Designing a minibinder for a STAS/SEC14 domain-containing protein from Comamonadaceae

Target sequence: MTSHLFNPHGSALVELAPGMLIVHMHGDWNAEMRALIAAQMKEQVKALNAAGPWGIINHMHDTLVYGQDIYAQTRADYANRPAGSRLKAVAFVIAPHVEGASLLRSRFDTLLDSVIASRVFTDSQSAKDWIQTQLQLPDTAGPDAGN

Starting binder sequence: MEEEESEIERDFRVLIRIIRNNYERLEEIKKKGPKNEDEVEMAIRENFAWTAYVLRQFLEKVIRRRR

This is the structural model for those sequences.
């Protein structure tokens, strides 16, 4: 595994699936970790954009305890996604046992308001199902009406 | 205190950790040097707003629990 750039407590694992990128986050992370994750998934994002509309699942396994700079930068990154991006939907998976879920989960409910379709789930399968539903909408509401 | 981690106790530890993370962010900027004049001010404002948000969420839970 050459994710070559790790946070102190573990690794980010990026999983590619049809129309979907799943980012598994473990341990603490900061702005440097965000940059490492973005670099790790660069080729997968390029391929997904070339193939059509797609969705991303951010699965937070351990903790939501991040600095506000991480939250603000996350929102900014999605808001400033390149014009060629076909990213259509963003899911967050946060199980109830995750550190800070009780107190901070509500921050994710509004994190991407007015930026991109986004929703919070407690399990991966519900998130995957929701993403697939979002991708099906493009026949009438996708990037172009003629998709 | 309560024997097992109550929800309020877990939330309190999260609040404390957020305050520590805010401090560590400012220490990191100090070590690296701010990238511009706005970085320090923005970091302080963001840290304060974040702490206030989390504290509000925590207090709302404490108030509900007192019932």
């Amino acid at each position: 595994m050459t994710s070559h750039l790790f946070n102190p407590h573990g690794s980010a694992l990026v999983e590619l699936a049809p129309g979907m990128l799943i980012v598994h986050m473990h341990g603490d992370w900061n702005a440097e970790m965000r940059a490492l994750i973005a670099a790790q998934m660069k080729e997968q994002v390029k391929a997904l954009n070339a193939a059509g509309p797609w969705g991303i699942i951010n699965h937070m396994h351990d903790t939501l305890v991040y600095g506000q700079d991480i939250y603000a930068q996350t929102r900014a990154d999605y808001a400033n996604r390149p014009a060629g991006s076909r990213l259509k939907a963003v899911a967050f998976v946060i199980a109830p046992h995750v550190e800070g879920a009780s107190l901070l989960r509500s921050r994710f409910d509004t994190l991407l308001d007015s930026v991109i379709a986004s929703r919070v789930f407690t399990d991966s399968q519900s998130a995957k199902d929701w993403i697939q539903t979002q991708l099906q909408l493009p026949d009438t509401a996708g990037p172009d009406a003629g998709n | 205190m309560e024997e097992e981690e109550s929800e309020i106790e877990r939330d309190f530890r999260v609040l404390i950790r957020i305050i520590r993370n805010n401090y560590e962010r400012l220490e990191e900027i100090k070590k690296k040097g701010p990238k511009n004049e706005d970085e320090v001010e923005m970091a302080i404002r963001e840290n304060f707003a974040w702490t206030a948000y989390v504290l509000r969420q925590f207090l709302e839970k404490v108030i509900r629990r007192r019932r």

All structures here are computed, and every effect on binding is judged from those models rather than measured.

1. What does Y53I/K61L, in the binder's second helix, do to the starting design? Prediction: The pair diminishes binding, so the start remains the template, the best design so far. Binder Y53 hydrogen-bonds to target S106 and the R107 backbone, and binder K61 to target S102. Neither new side chain can form such bonds, a plausible cost, but the variant cannot be placed reliably on the target.

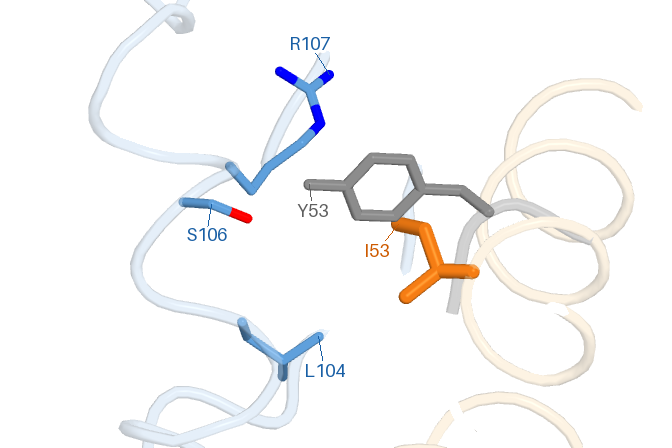
Y53I overlaid on the earlier pose near target L104, S106 and R107, with the old side chain gray, the new one orange and target residues blue. The close-ups each come from a single predicted structure, whose polar contacts are dashed; only those that persist from model to model count as bonds in the text.

2. Does I63A, in the second helix, matter? Prediction: Binding is essentially unchanged, and the template stays. Neither side chain keeps contact with the target. Elsewhere, binder V54 and Q57 slip off target L103 without evident cost.

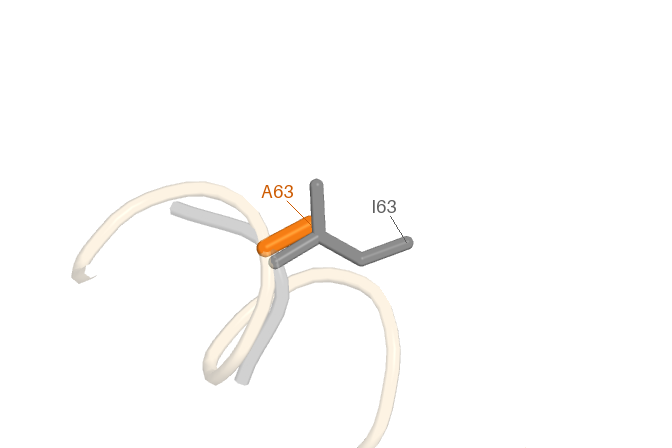
I63A, with no target residue close enough to draw.

3. How does F58Q, in the same helix, fare? Prediction: It diminishes binding and is dropped. Binder F58 only grazes target L103, and the variant has no dependable docked position. So light a contact explains little, though the ring may help support the binder's own fold.

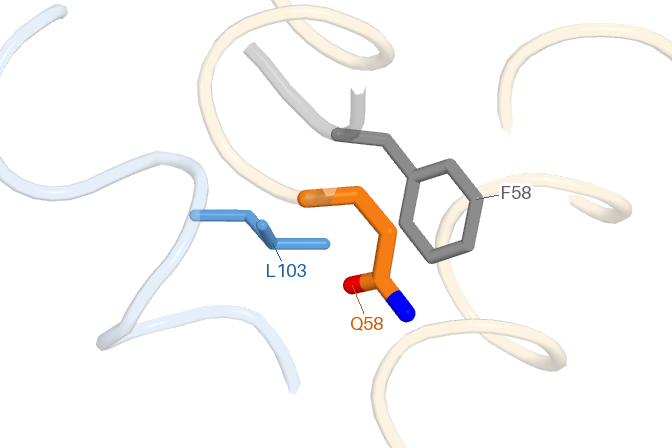
F58Q beside target L103.

4. What follows from D11P/N21H in the first helix? Prediction: Binding is diminished, and the template stands. Binder D11 rests against target L103, while binder N21 brushes target V65. The model cannot settle on a placement for the variant. Proline tends to disrupt helices, making it a suspect, but the swaps are not separated.

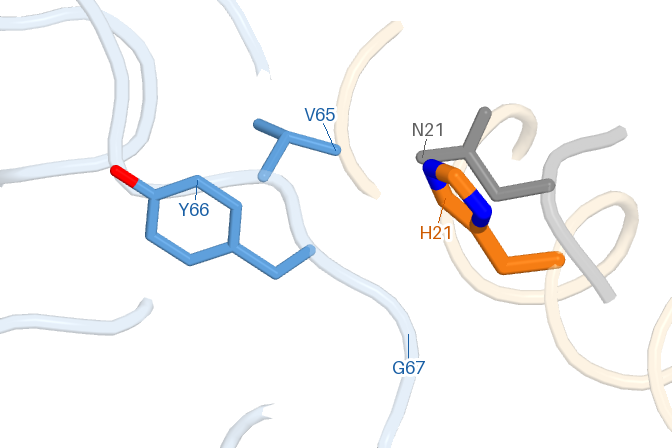
N21H near target V65, Y66 and G67.

5. What about W50F, a smaller aromatic in the second helix? Prediction: Binding holds about level, and the swap is not adopted. Binder W50 hydrogen-bonds to the target's Y66 backbone and lies against G67, Q68, Y71 and L104. Phenylalanine gives up the bond and G67, keeps the other three and reaches target R107. Aromatic packing seems to matter more here than the hydrogen bond.

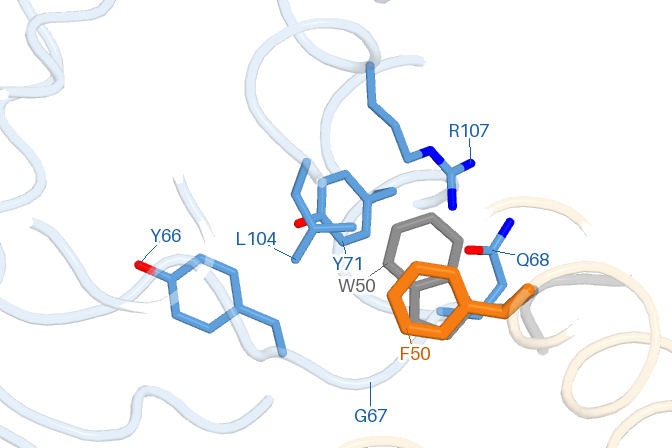
W50F among target Y66, G67, Q68, Y71, L104 and R107.

6. Does S6K, in a loop near the binder's N-terminus, make a difference? Prediction: No appreciable change in binding results, so the template is kept. Neither serine nor lysine engages the target steadily, leaving the added charge without an evident partner.

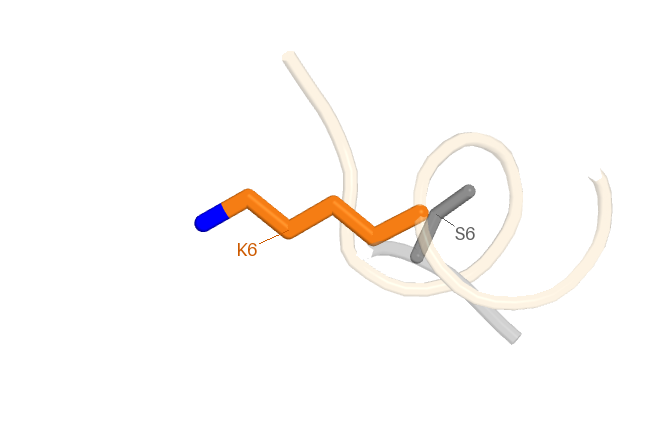
S6K, with no target residue within drawing range.

7. What happens with N21I in the first helix? Prediction: This swap boosts binding and enters the template. Where asparagine only skimmed target V65, isoleucine nestles against both V65 and Y66, and binder I18 now meets V65 too. A branched hydrocarbon probably suits this nonpolar stretch of target loop better than an amide does.

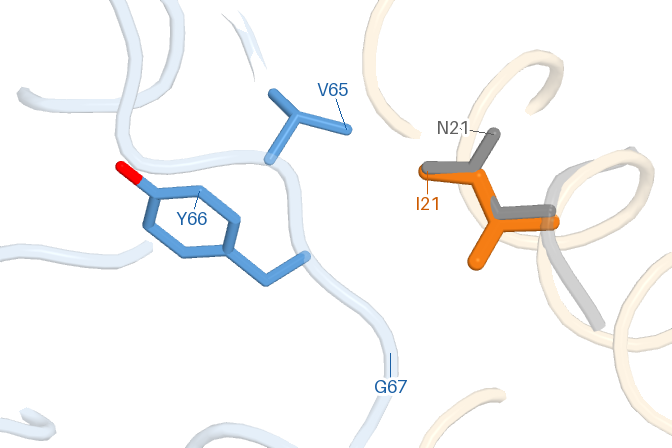
N21I beside target V65, Y66 and G67.

8. How does R25N/K61L, one swap in each helix, compare? Prediction: Together they boost binding, and both are carried forward. Binder R25 had a salt bridge to target D69, which asparagine hardly reaches. Binder L61 replaces lysine's hydrogen bonds to target S102 with packing against S102 and L103, and binder Q57 regains L103. Nonpolar contact may outweigh the lost polar bonds, though neither swap can be credited alone. Since K61L is tolerated here, Y53I becomes the likelier cause in candidate 1.

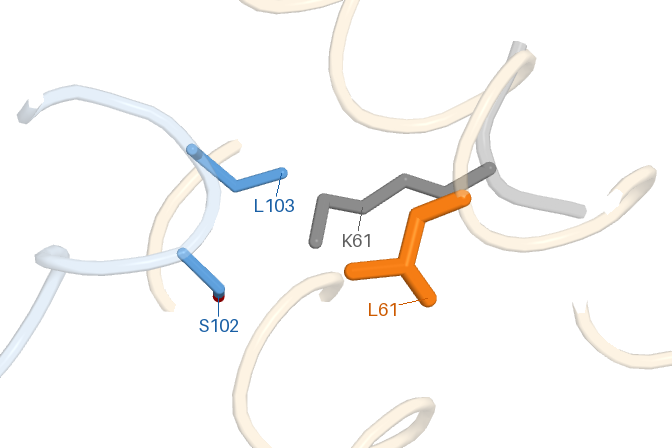
K61L next to target S102 and L103.

9. What is the effect of E46A/N47V, at neighboring sites in the second helix? Prediction: Binding is greatly diminished, and the pair is discarded. Binder E46 and N47 each make only glancing contact with target Q68, and the variant finds no credible pose. Removing two polar groups beside that glutamine may matter, but such faint contacts do not explain the size of the drop.

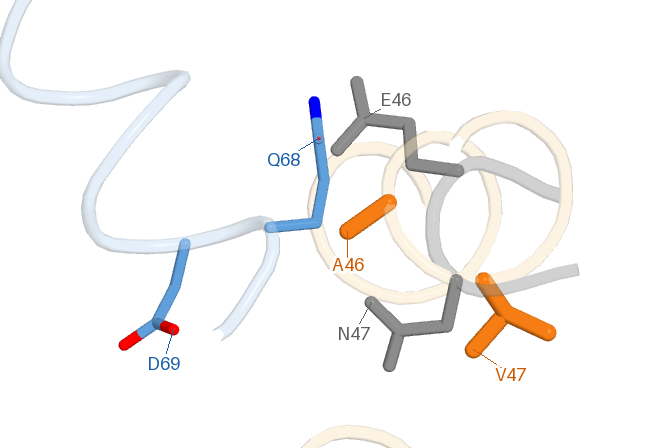
E46A/N47V overlaid on the earlier pose near target Q68 and D69.

10. And I18L/E46Q, two conservative swaps in different helices? Prediction: They sharply diminish binding, leaving the template as it is. Binder I18 sits against target V65 and binder E46 at the edge of target Q68; the variant's placement is uncertain. Leucine's different branching or the loss of glutamate's charge could be responsible. This candidate and the previous one both remove E46, which is suggestive but not conclusive.

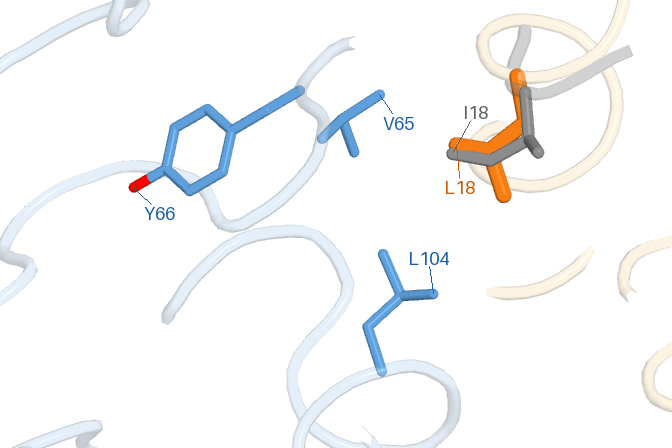
I18L near target V65, Y66 and L104.

11. What does W50F/R64E, in the second helix, bring? Prediction: The combination boosts binding and becomes the template. Binder F50 loses tryptophan's hydrogen bond to target Y66 but keeps the packing on G67, Q68, Y71, L104 and R107. Binder position 64 has no lasting target contact with either charge. In the first helix, binder I21 gains target G67, N22 hydrogen-bonds to the target's Q68 backbone, and N25 to target D69. W50F alone was neutral on an earlier template, so the gain could reflect R64E, the pairing or the changed background.

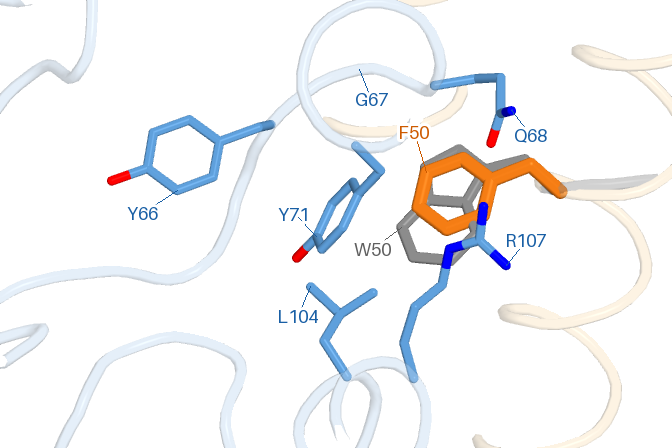
W50F surrounded by target Y66, G67, Q68, Y71, L104 and R107.

12. Does T51D, also in the second helix, change anything? Prediction: Binding gets a boost, and D51 joins the template. Neither residue contacts the target consistently. One helical turn away, binder N47 gains a hydrogen bond to target Q68, while binder F50 leaves target G67. The benefit seems indirect, and the contacts do not establish its cause.

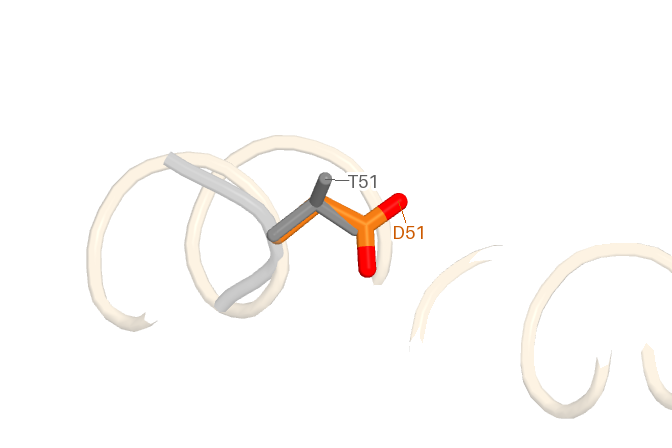
T51D, with no target residue near enough to show.

13. Where does D11Q/I18K, in the first helix, lead? Prediction: It diminishes binding severely and is set aside. In the template, binder D11 hydrogen-bonds to target S102 and touches L103, while binder I18 lies against target V65 and L104. No trustworthy pose emerges for the variant. Burying lysine's charge between those nonpolar residues would likely be costly, though D11Q may contribute.

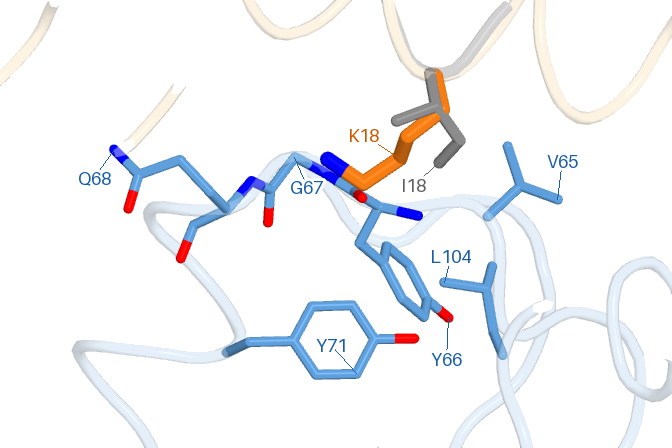
I18K overlaid on the earlier pose near target V65, Y66, Y71 and L104.

14. How does the second helix take N47V/V54T? Prediction: Binding stays much the same, and neither swap is retained. Binder V47 loses asparagine's hydrogen bond to target Q68. Binder T54 exchanges valine's packing on target L103 for a hydrogen bond to R107, while binder Y53 loses its bond to the R107 backbone. Gains and losses may roughly cancel.

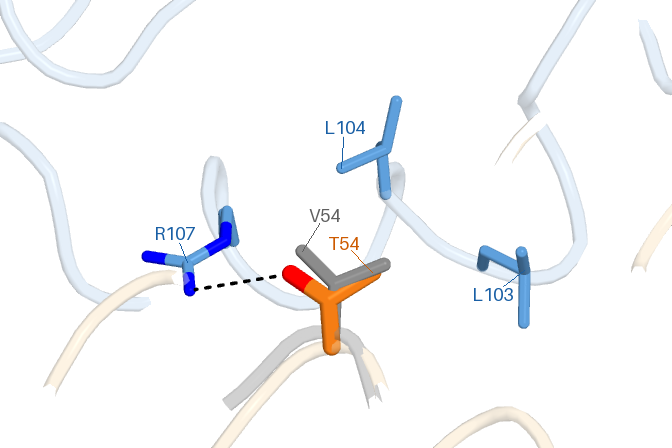
V54T near target L103, L104 and R107.

15. What comes of D11F/R17Q in the first helix? Prediction: Diminished binding keeps this pair out of the template. Binder F11 leans on target S102 but lacks aspartate's hydrogen bond and its contact with L103. Binder Q17 still touches target V65 but loses arginine's salt bridge to target E99. Either polar loss could account for the decline.

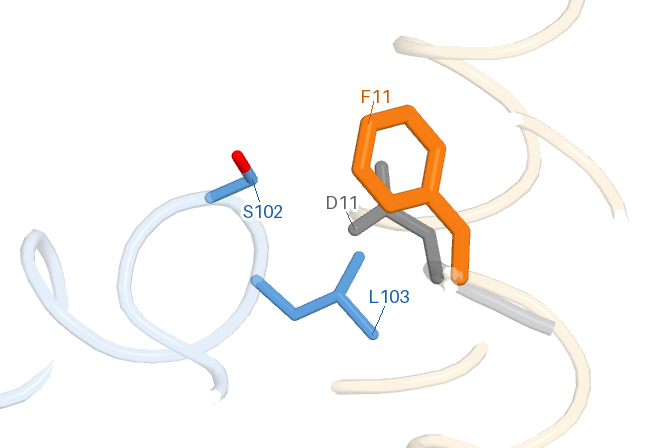
D11F beside target S102 and L103.

16. What does D11S do in that helix? Prediction: It leaves binding about where it was, and D11 stays. Serine preserves both the hydrogen bond to target S102 and the contact with L103. A small hydrogen-bonding side chain appears sufficient here, even without a charge.

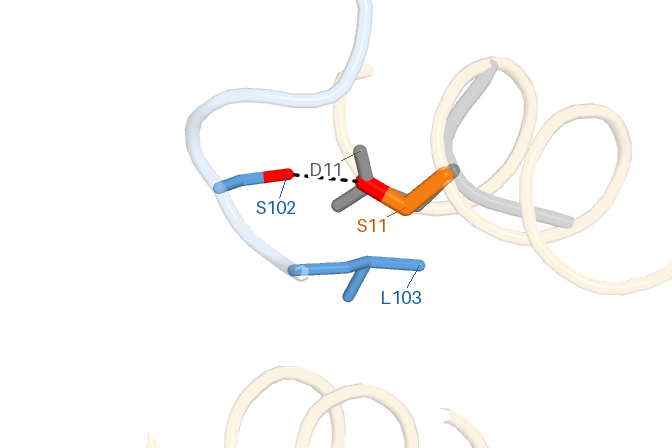
D11S beside target S102 and L103.

17. What results from Y53E/F58V in the second helix? Prediction: Binding is strongly diminished, so the template is unchanged. Binder Y53 hydrogen-bonded to target S106 and the R107 backbone and lay along R107. Glutamate scarcely reaches that arginine, despite their opposite charges. Binder V58 does pack against target L103, but binder I18, V54 and L61 each lose a contact. Losing tyrosine is a plausible cause, though F58 also proved sensitive in candidate 3.

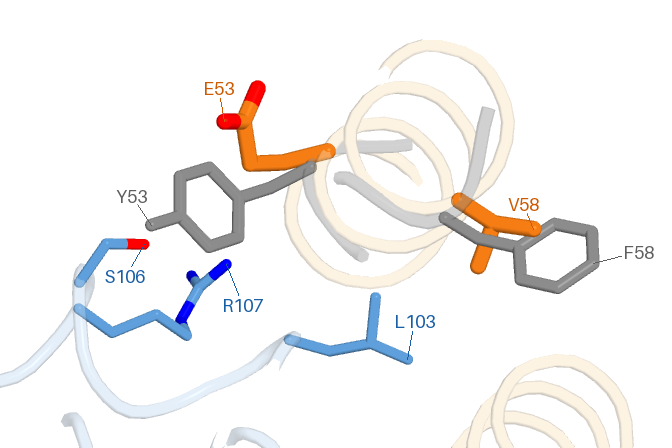
Y53E/F58V near target L103, S106 and R107.

18. What does N47V do by itself in the second helix? Prediction: The effect on binding is negligible, and the template is retained. Valine forfeits the hydrogen bond to target Q68, so that bond seems dispensable and is unlikely to explain T51D's benefit. This also points toward E46A in candidate 9, although the template differed then.

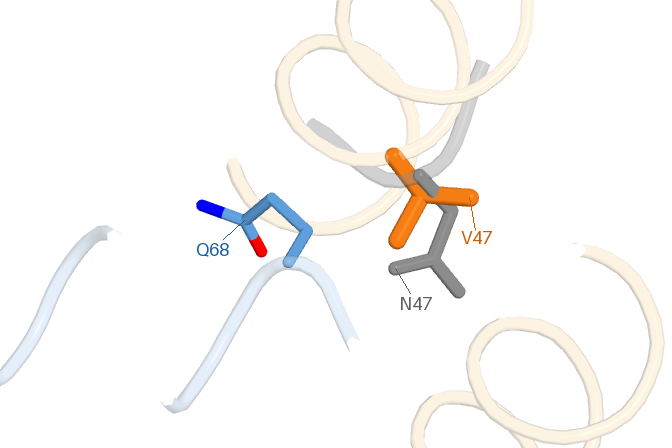
N47V beside target Q68.

The best design carries N21I/R25N/W50F/T51D/K61L/R64E. It has a confidently modelled interface and is predicted to bind far better than the start.

Final binder sequence: MEEEESEIERDFRVLIRIIRINYENLEEIKKKGPKNEDEVEMAIRENFAFDAYVLRQFLELVIERRR

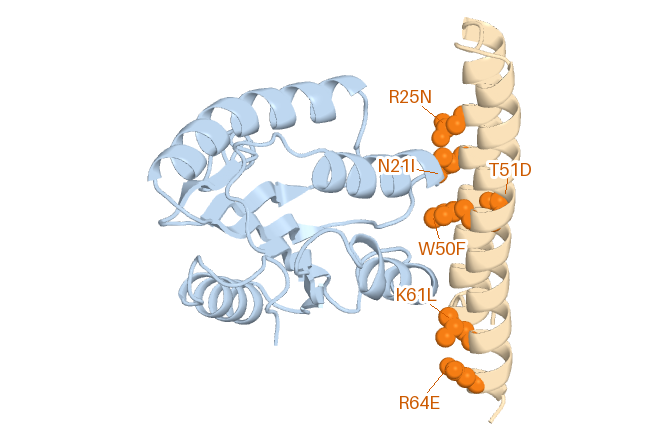
The final complex, with the target pale blue, the binder pale orange and side chains that differ from the start as orange spheres.

For this target, the predictions favor nonpolar side chains over V65, G100, L103 and L104, supplied by binder V14, I18 and V54. Binder position 21, beside the target's V65 to G67 loop, does better with isoleucine than asparagine. At binder position 50, either phenylalanine or tryptophan covers target Q68, Y71 and L104, and leucine at binder position 61 is accommodated beside target S102.

Around this patch, the favored design has tyrosine at binder position 53 for target S106 and R107, and arginine at 17 for target E99. Aspartate or serine at binder position 11 hydrogen-bonds to target S102, while binder N22 and N25 bond to the target's Q68 backbone and D69. Binder D51 and E64 are also carried forward, though neither has a steady target contact and only D51 was tested alone.

The predictions argue against glutamine in place of binder F58. They also discourage replacing binder Y53, E46 or I18, removing the charge at 17, or putting proline or a larger side chain at 11, though these cautions all rest on paired swaps.